# Nanobody variants against a Sel1 repeat family protein

Target, a Sel1 repeat family protein: MARLELSSHGIEESTDYGSTPDALFQLGLRYCVGRDVDIDLVEAHKWFNLAAMRGNDDAKQYRSEISREMSKIQISRAQRLAREWITKH

Starting nanobody: EVQLVESGGGVVQPGGSLRLSCAASGFTVEGADIAWYRQAAGIERELIASIFLSKYILYVDSVKGRFTISRDNSENTMYLQMNSLRAEDTGLYYCARLNLFRPDKNYWGQGTLVTVSS

In silico complex, binder last:
Amino acid sequence: MARLELSSHGIEESTDYGSTPDALFQLGLRYCVGRDVDIDLVEAHKWFNLAAMRGNDDAKQYRSEISREMSKIQISRAQRLAREWITKH
Amino acid sequence: EVQLVESGGGVVQPGGSLRLSCAASGFTVEGADIAWYRQAAGIERELIASIFLSKYILYVDSVKGRFTISRDNSENTMYLQMNSLRAEDTGLYYCARLNLFRPDKNYWGQGTLVTVSS
Repeated sequence: MARLELSSHGIEESTDYGSTPDALFQLGLRYCVGRDVDIDLVEAHKWFNLAAMRGNDDAKQYRSEISREMSKIQISRAQRLAREWITKH
Repeated sequence: EVQLVESGGGVVQPGGSLRLSCAASGFTVEGADIAWYRQAAGIERELIASIFLSKYILYVDSVKGRFTISRDNSENTMYLQMNSLRAEDTGLYYCARLNLFRPDKNYWGQGTLVTVSS
């Protein structure tokens, strides 16, 4: 059973500093499908990039796929946001 | 081609349970991004539960702890177990094969009606 919902009520974004690669990936998925947020591919890309850097290989695939739907400006913005997140955390 | 057929809807009292099924053909549910959506009268379809890559399960807050999404790869079928049903859960329930970045390109079933009334 590939189920991750045990005892979970979602990710607490403001307090989840230093979270696991899978938690970062789930933030990216949230913005891809618009789970309790508006769809935002720049945010999704940022979180997939951070998850991939921390060892979530599935995030590499999703980052690649959403990049096909993003402009170079959007990708550059997402990369900058990821770098900024790293310097603050 | 790609087809999704929902079943298991019906009328149930508040606090009751239902299990919805979605038989898939034309693709394999294992490894696909799959989800359940619901649509109440006069409201847009809303995502309620999803499975990504056969292992990441996400729920919207309104159904967490009450609904469980699952799949049976041997039957190529996905399920939604709904417990502690409330009147606000009334609506058409759709299963979907997601196109993550183009939700206008999702594949949809025809929907199965769930009515929660006393």

The site was mostly helical. Target residues Phe25, Leu29, Cys32, Val33 and Tyr62 offered a largely nonpolar surface, accompanied by acidic Asp22, Asp58, Glu65 and Glu69 and a loop carrying Arg35 and Asp36. Numbering runs sequentially along each chain and follows no antibody scheme.

All structures and binding outcomes here were computed, and none was measured. Each candidate was built on, and compared with, the best design so far, called the template.

## CDR2 and the Arg35 loop

The first candidate carried L58M/Y59Q in CDR2. Leu58 had rested against target Gln26, Leu29 and Arg35, and Tyr59 had made a backbone hydrogen bond to Arg35. Predicted binding was much stronger, and this became the template. The nanobody shifted, bringing Met58 against target Leu29, Arg30 and Arg35 and pairing the backbone of Ile57 with that of target Ile11. Gln59 kept the bond to Arg35. The new seating may have helped, but this comparison could not separate the swaps.

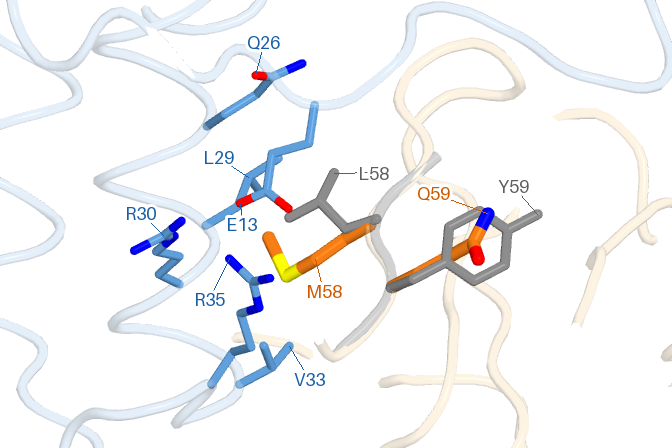
L58M/Y59Q near target Gln26, Leu29, Arg30 and Arg35, with the old binder laid onto the new pose, old side chains gray, new ones orange and target residues blue. Only one of the repeated predictions is pictured each time, with dashes for its possible hydrogen bonds; the text goes by what most predictions agree on, which may be fewer bonds.

## The helical face around Tyr62

L100F enlarged a CDR3 leucine that touched target Cys32 and Tyr62. Predicted binding became much weaker. Phe100 met target Tyr62 and Glu65 in a shifted pose that lacked the backbone pairing with Ile11. The ring probably did not fit the leucine's space.

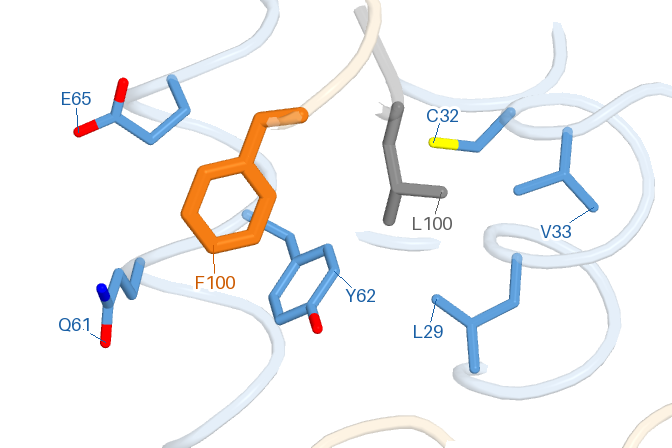
L100F with target Cys32, Tyr62 and Glu65.

In CDR2, L53I reshaped a side chain lying against target Phe25, Asp58 and Tyr62. The result was far weaker predicted binding. Ile53 made only a backbone hydrogen bond to target Tyr62, while binder Lys55 and Tyr56 lost their polar links to target Asp58. The cost may have come from the loop resettling as a whole.

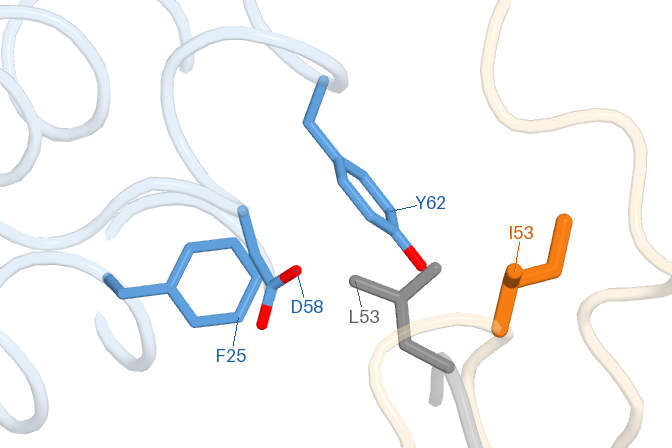
L53I beside target Phe25, Asp58 and Tyr62.

L53V/Y56N changed the same leucine along with Tyr56, which touched target Ile11, Asp22, Phe25 and Gln26 and hydrogen-bonded to target Asn56 and Asp58. Predicted binding was about the same, so the template stayed. In a shifted pose, Val53 made the backbone bond to target Tyr62, and the new asparagine bonded to target Asp22 while contacting Phe25 and Leu29. Those contacts may have offset the loss of the leucine.

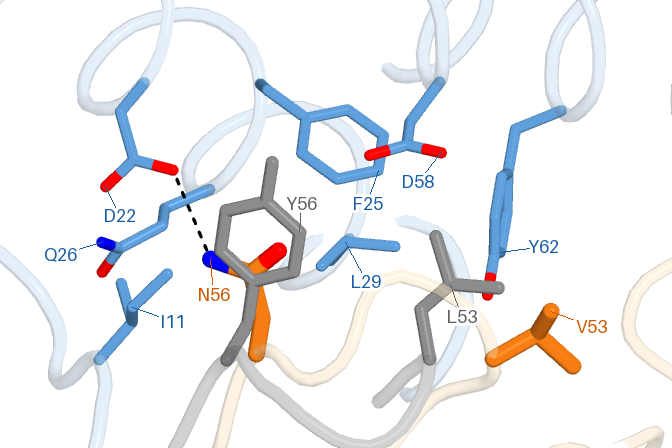
L53V/Y56N with target Asp22, Phe25, Leu29 and Tyr62.

## Around Val33 and the acidic helix

L98R put a charge in CDR3 where leucine had only grazed target Val33. Predicted binding was much weaker, and the nanobody could not be placed reliably. A long, charged side chain may be hard to accommodate beside that nonpolar surface.

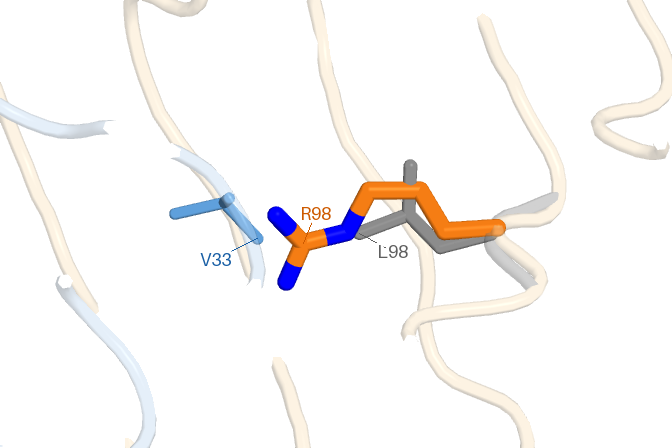
L98R near target Val33, with the variant laid onto the earlier pose.

D33L/R102H replaced CDR1 Asp33, hydrogen-bonded to target Tyr62, and CDR3 Arg102, salt-bridged to target Glu69. This candidate was predicted to bind far more weakly and gave no dependable structure. Leucine's side chain cannot hydrogen-bond and histidine is mostly neutral, so either swap could have contributed.

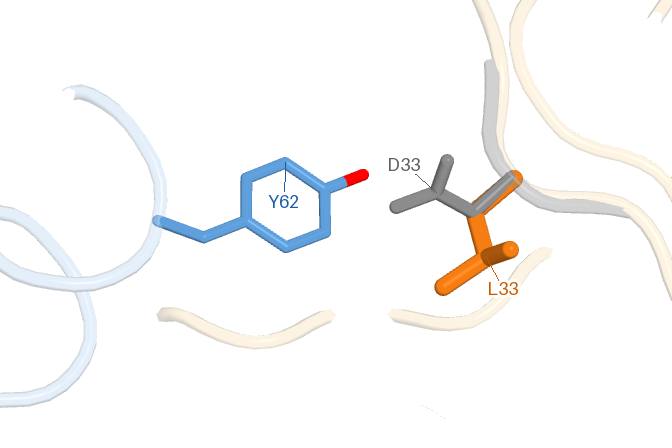
D33L near target Tyr62, with the variant laid onto the earlier pose.

F52I trimmed a CDR2 ring that sat on target Leu29 and Val33. Predicted binding grew stronger, and the swap entered the template. Ile52 stayed against target Leu29, while binder Tyr56 gained contact with that leucine and a hydrogen bond to target Asp22. The smaller side chain perhaps let CDR2 settle better. Binder Asp33 lost its bond to target Tyr62 and binder Lys55 its salt bridge to target Asp58, suggesting that neither was essential.

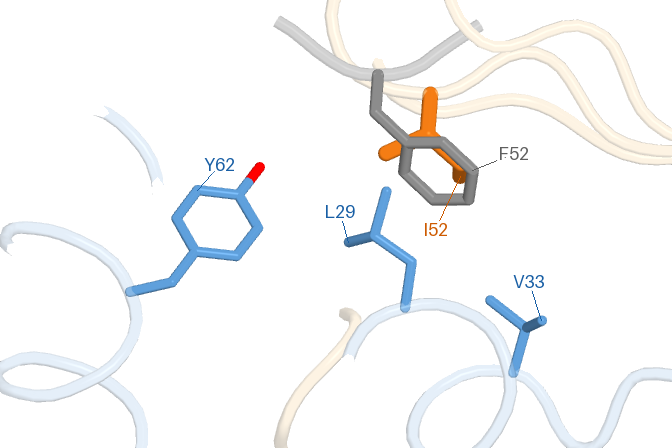
F52I with target Leu29, Val33 and Tyr62.

I52W/R102K replaced that isoleucine on target Leu29 and the arginine paired with target Glu69. Much weaker predicted binding followed. Lys102 preserved the salt bridge, and Trp52 reached target Leu29, Val33 and Tyr62, but framework Leu47 came away from target Val33 and Arg35. Excess bulk at 52 would fit the preference for isoleucine over phenylalanine, although the lysine could share the blame.

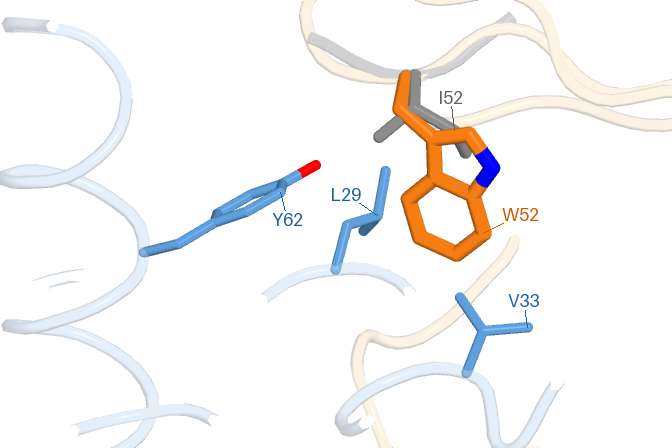
I52W beside target Leu29, Val33 and Tyr62, with the old binder laid onto the new pose.

## CDR2 and CDR3 across the site

Q59H/L100F altered Gln59, which brushed target Arg35, and Leu100, seated on target Cys32 and Tyr62. Predicted binding was far weaker, with no trustworthy placement. L100F had already been costly alone, so the histidine's effect remained unclear.

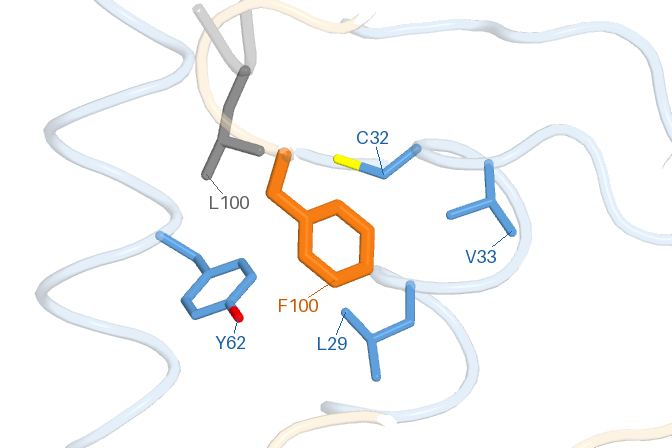
L100F with target Leu29, Cys32, Val33 and Tyr62.

L53G/M58L removed the side chain lying on target Phe25, Asp58 and Tyr62 and replaced the methionine touching target Gln26 and Arg35. Predicted binding was essentially unchanged, and the template was kept. Gly53 scarcely reached target Tyr62, whereas Leu58 met target Leu29, Arg30 and Arg35, and framework Asp61 gained a salt bridge to Arg35. A loss at one position may have cancelled a gain at the other.

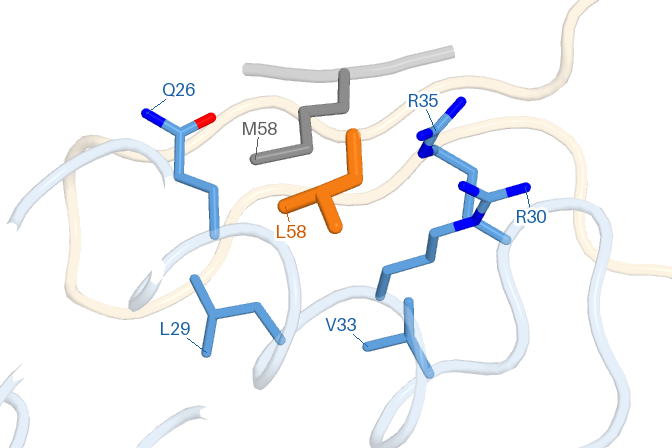
M58L among target Gln26, Leu29, Arg30 and Arg35.

S54D/M58L combined the same methionine swap with a change at Ser54, which had no lasting target contact. Predicted binding came out stronger, and both swaps were carried forward. Leu58 lay against target Leu29, Arg30, Val33 and Arg35, and binder Asp61 again paired with Arg35. That packing plausibly helped, but neither swap was tested alone. Asp54 made no persistent contact, so the contacts did not explain any part it played.

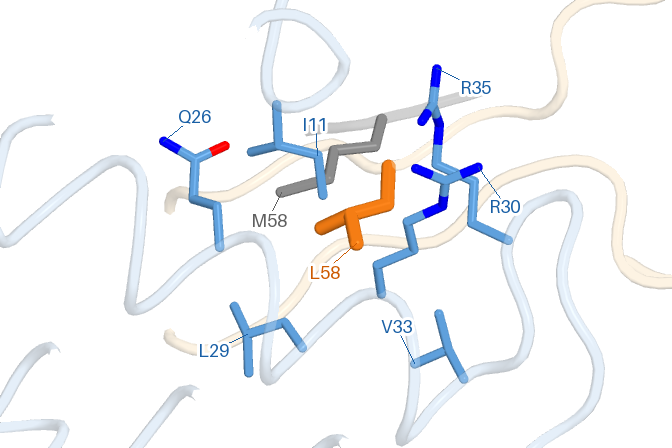
M58L with target Leu29, Arg30, Val33 and Arg35.

L53Y/L100R exchanged the leucine on target Phe25, Asp58 and Tyr62 and the one on target Cys32 and Tyr62. Predicted binding weakened sharply, and no reliable complex emerged. The larger, more polar replacements may have crowded the surface around Tyr62.

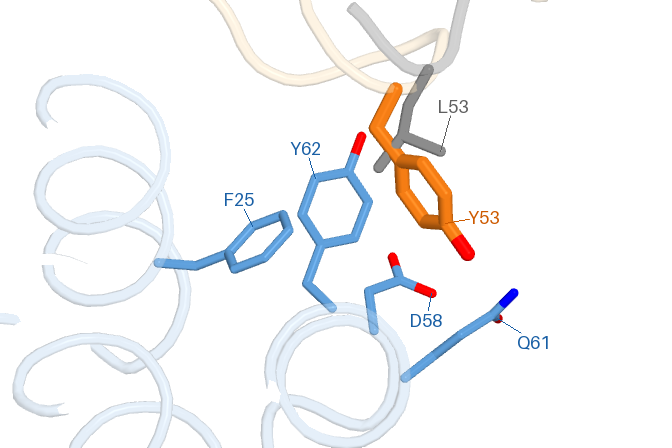
L53Y near target Phe25, Asp58 and Tyr62.

Y56Q/F101R replaced two aromatics. Tyr56 had bonded to target Asp22 and covered Phe25, Gln26 and Leu29, while Phe101 had spanned target Cys32, Tyr62, Glu65, Ile66 and Glu69. The prediction was for much weaker binding, with the pose uncertain. Any attraction between arginine and the glutamates apparently could not make up for losing both rings.

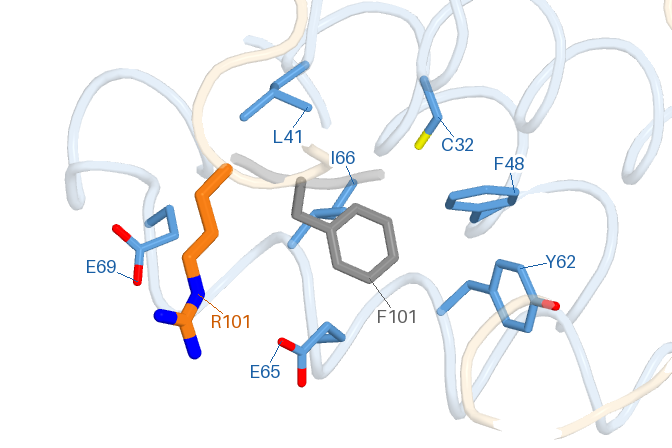
F101R among target Cys32, Tyr62, Glu65, Ile66 and Glu69.

Q59Y restored the starting tyrosine where glutamine lightly touched target Arg35 and Asp36. Predicted binding was much weaker. Tyr59 touched them just as lightly, but binder Leu58 left target Leu29 and Arg30, and binder Asp61 lost its salt bridge. This single swap showed that position 59 mattered, probably through how its neighbors were seated.

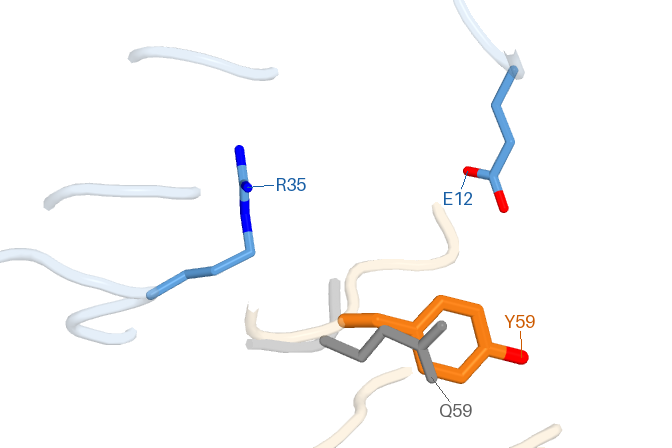
Q59Y with target Glu12 and Arg35.

Q59Y/L100P paired that swap with proline in place of the leucine on target Cys32 and Tyr62. Here too predicted binding was far weaker, and the nanobody found no convincing position. The tyrosine alone could account for a loss, though proline may also have distorted CDR3.

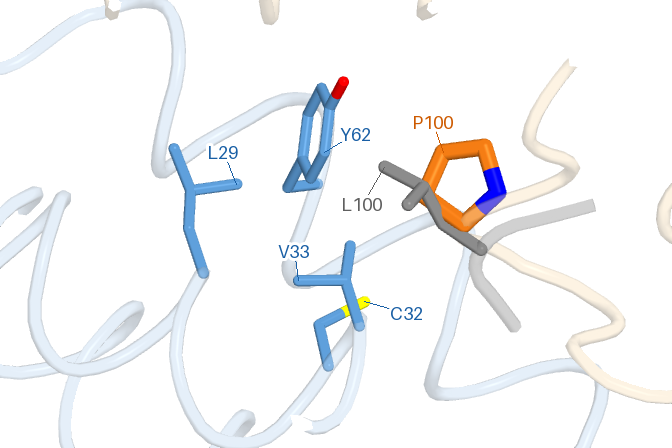
L100P near target Cys32 and Tyr62, with the variant laid onto the earlier pose.

L100N offered target Cys32 and Tyr62 a polar side chain of roughly leucine's shape. It made predicted binding much weaker. Asn100 instead hydrogen-bonded to target Glu69, and binder Phe101 lost contact with target Glu65. The new bond seemed a poor exchange for nonpolar packing.

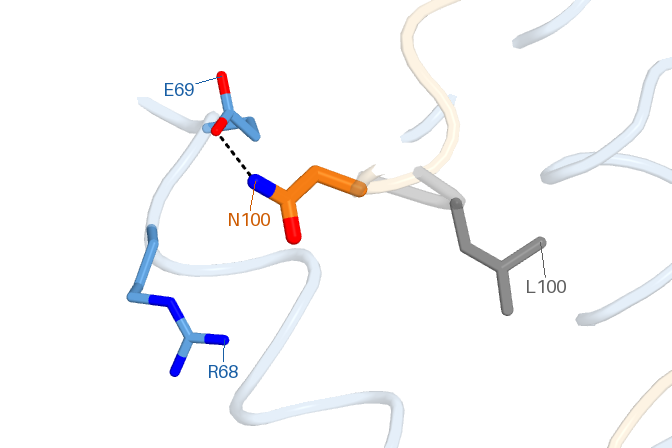
L100N beside target Arg68 and Glu69, with the old binder laid onto the new pose.

## The whole interface

The best design was the S54D/M58L candidate, which differed from the start by F52I/S54D/Y59Q, position 58 having returned to leucine. Its predicted binding was much stronger than the start's, and its interface was modelled with confidence.

Final nanobody: EVQLVESGGGVVQPGGSLRLSCAASGFTVEGADIAWYRQAAGIERELIASIILDKYILQVDSVKGRFTISRDNSENTMYLQMNSLRAEDTGLYYCARLNLFRPDKNYWGQGTLVTVSS

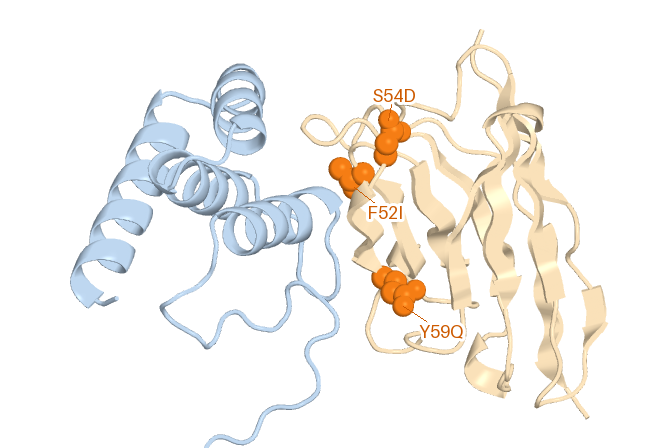
The final complex, with the target pale blue, the binder pale orange and side chains that differ from the start as orange spheres.

The predictions favored well-fitted nonpolar side chains in the binder. In CDR2, that meant Ile52 and Leu58 over target Leu29 and Val33, Leu53 against target Phe25 and Tyr62, and Tyr56 reaching target Asp22, although 53 and 56 tolerated some paired swaps. Glutamine was preferred to tyrosine at 59. In CDR3, the favored arrangement put Leu100 on target Cys32 and Tyr62, with aromatic Phe101 beside it. Salt bridges from binder Asp61 to target Arg35 and from binder Arg102 to target Glu69 completed the interface.

The predictions argued against large rings at binder position 52, isoleucine at 53, arginine at 98 and every replacement tried for Leu100. A new polar contact was no guarantee of improvement when it came at the expense of that packing.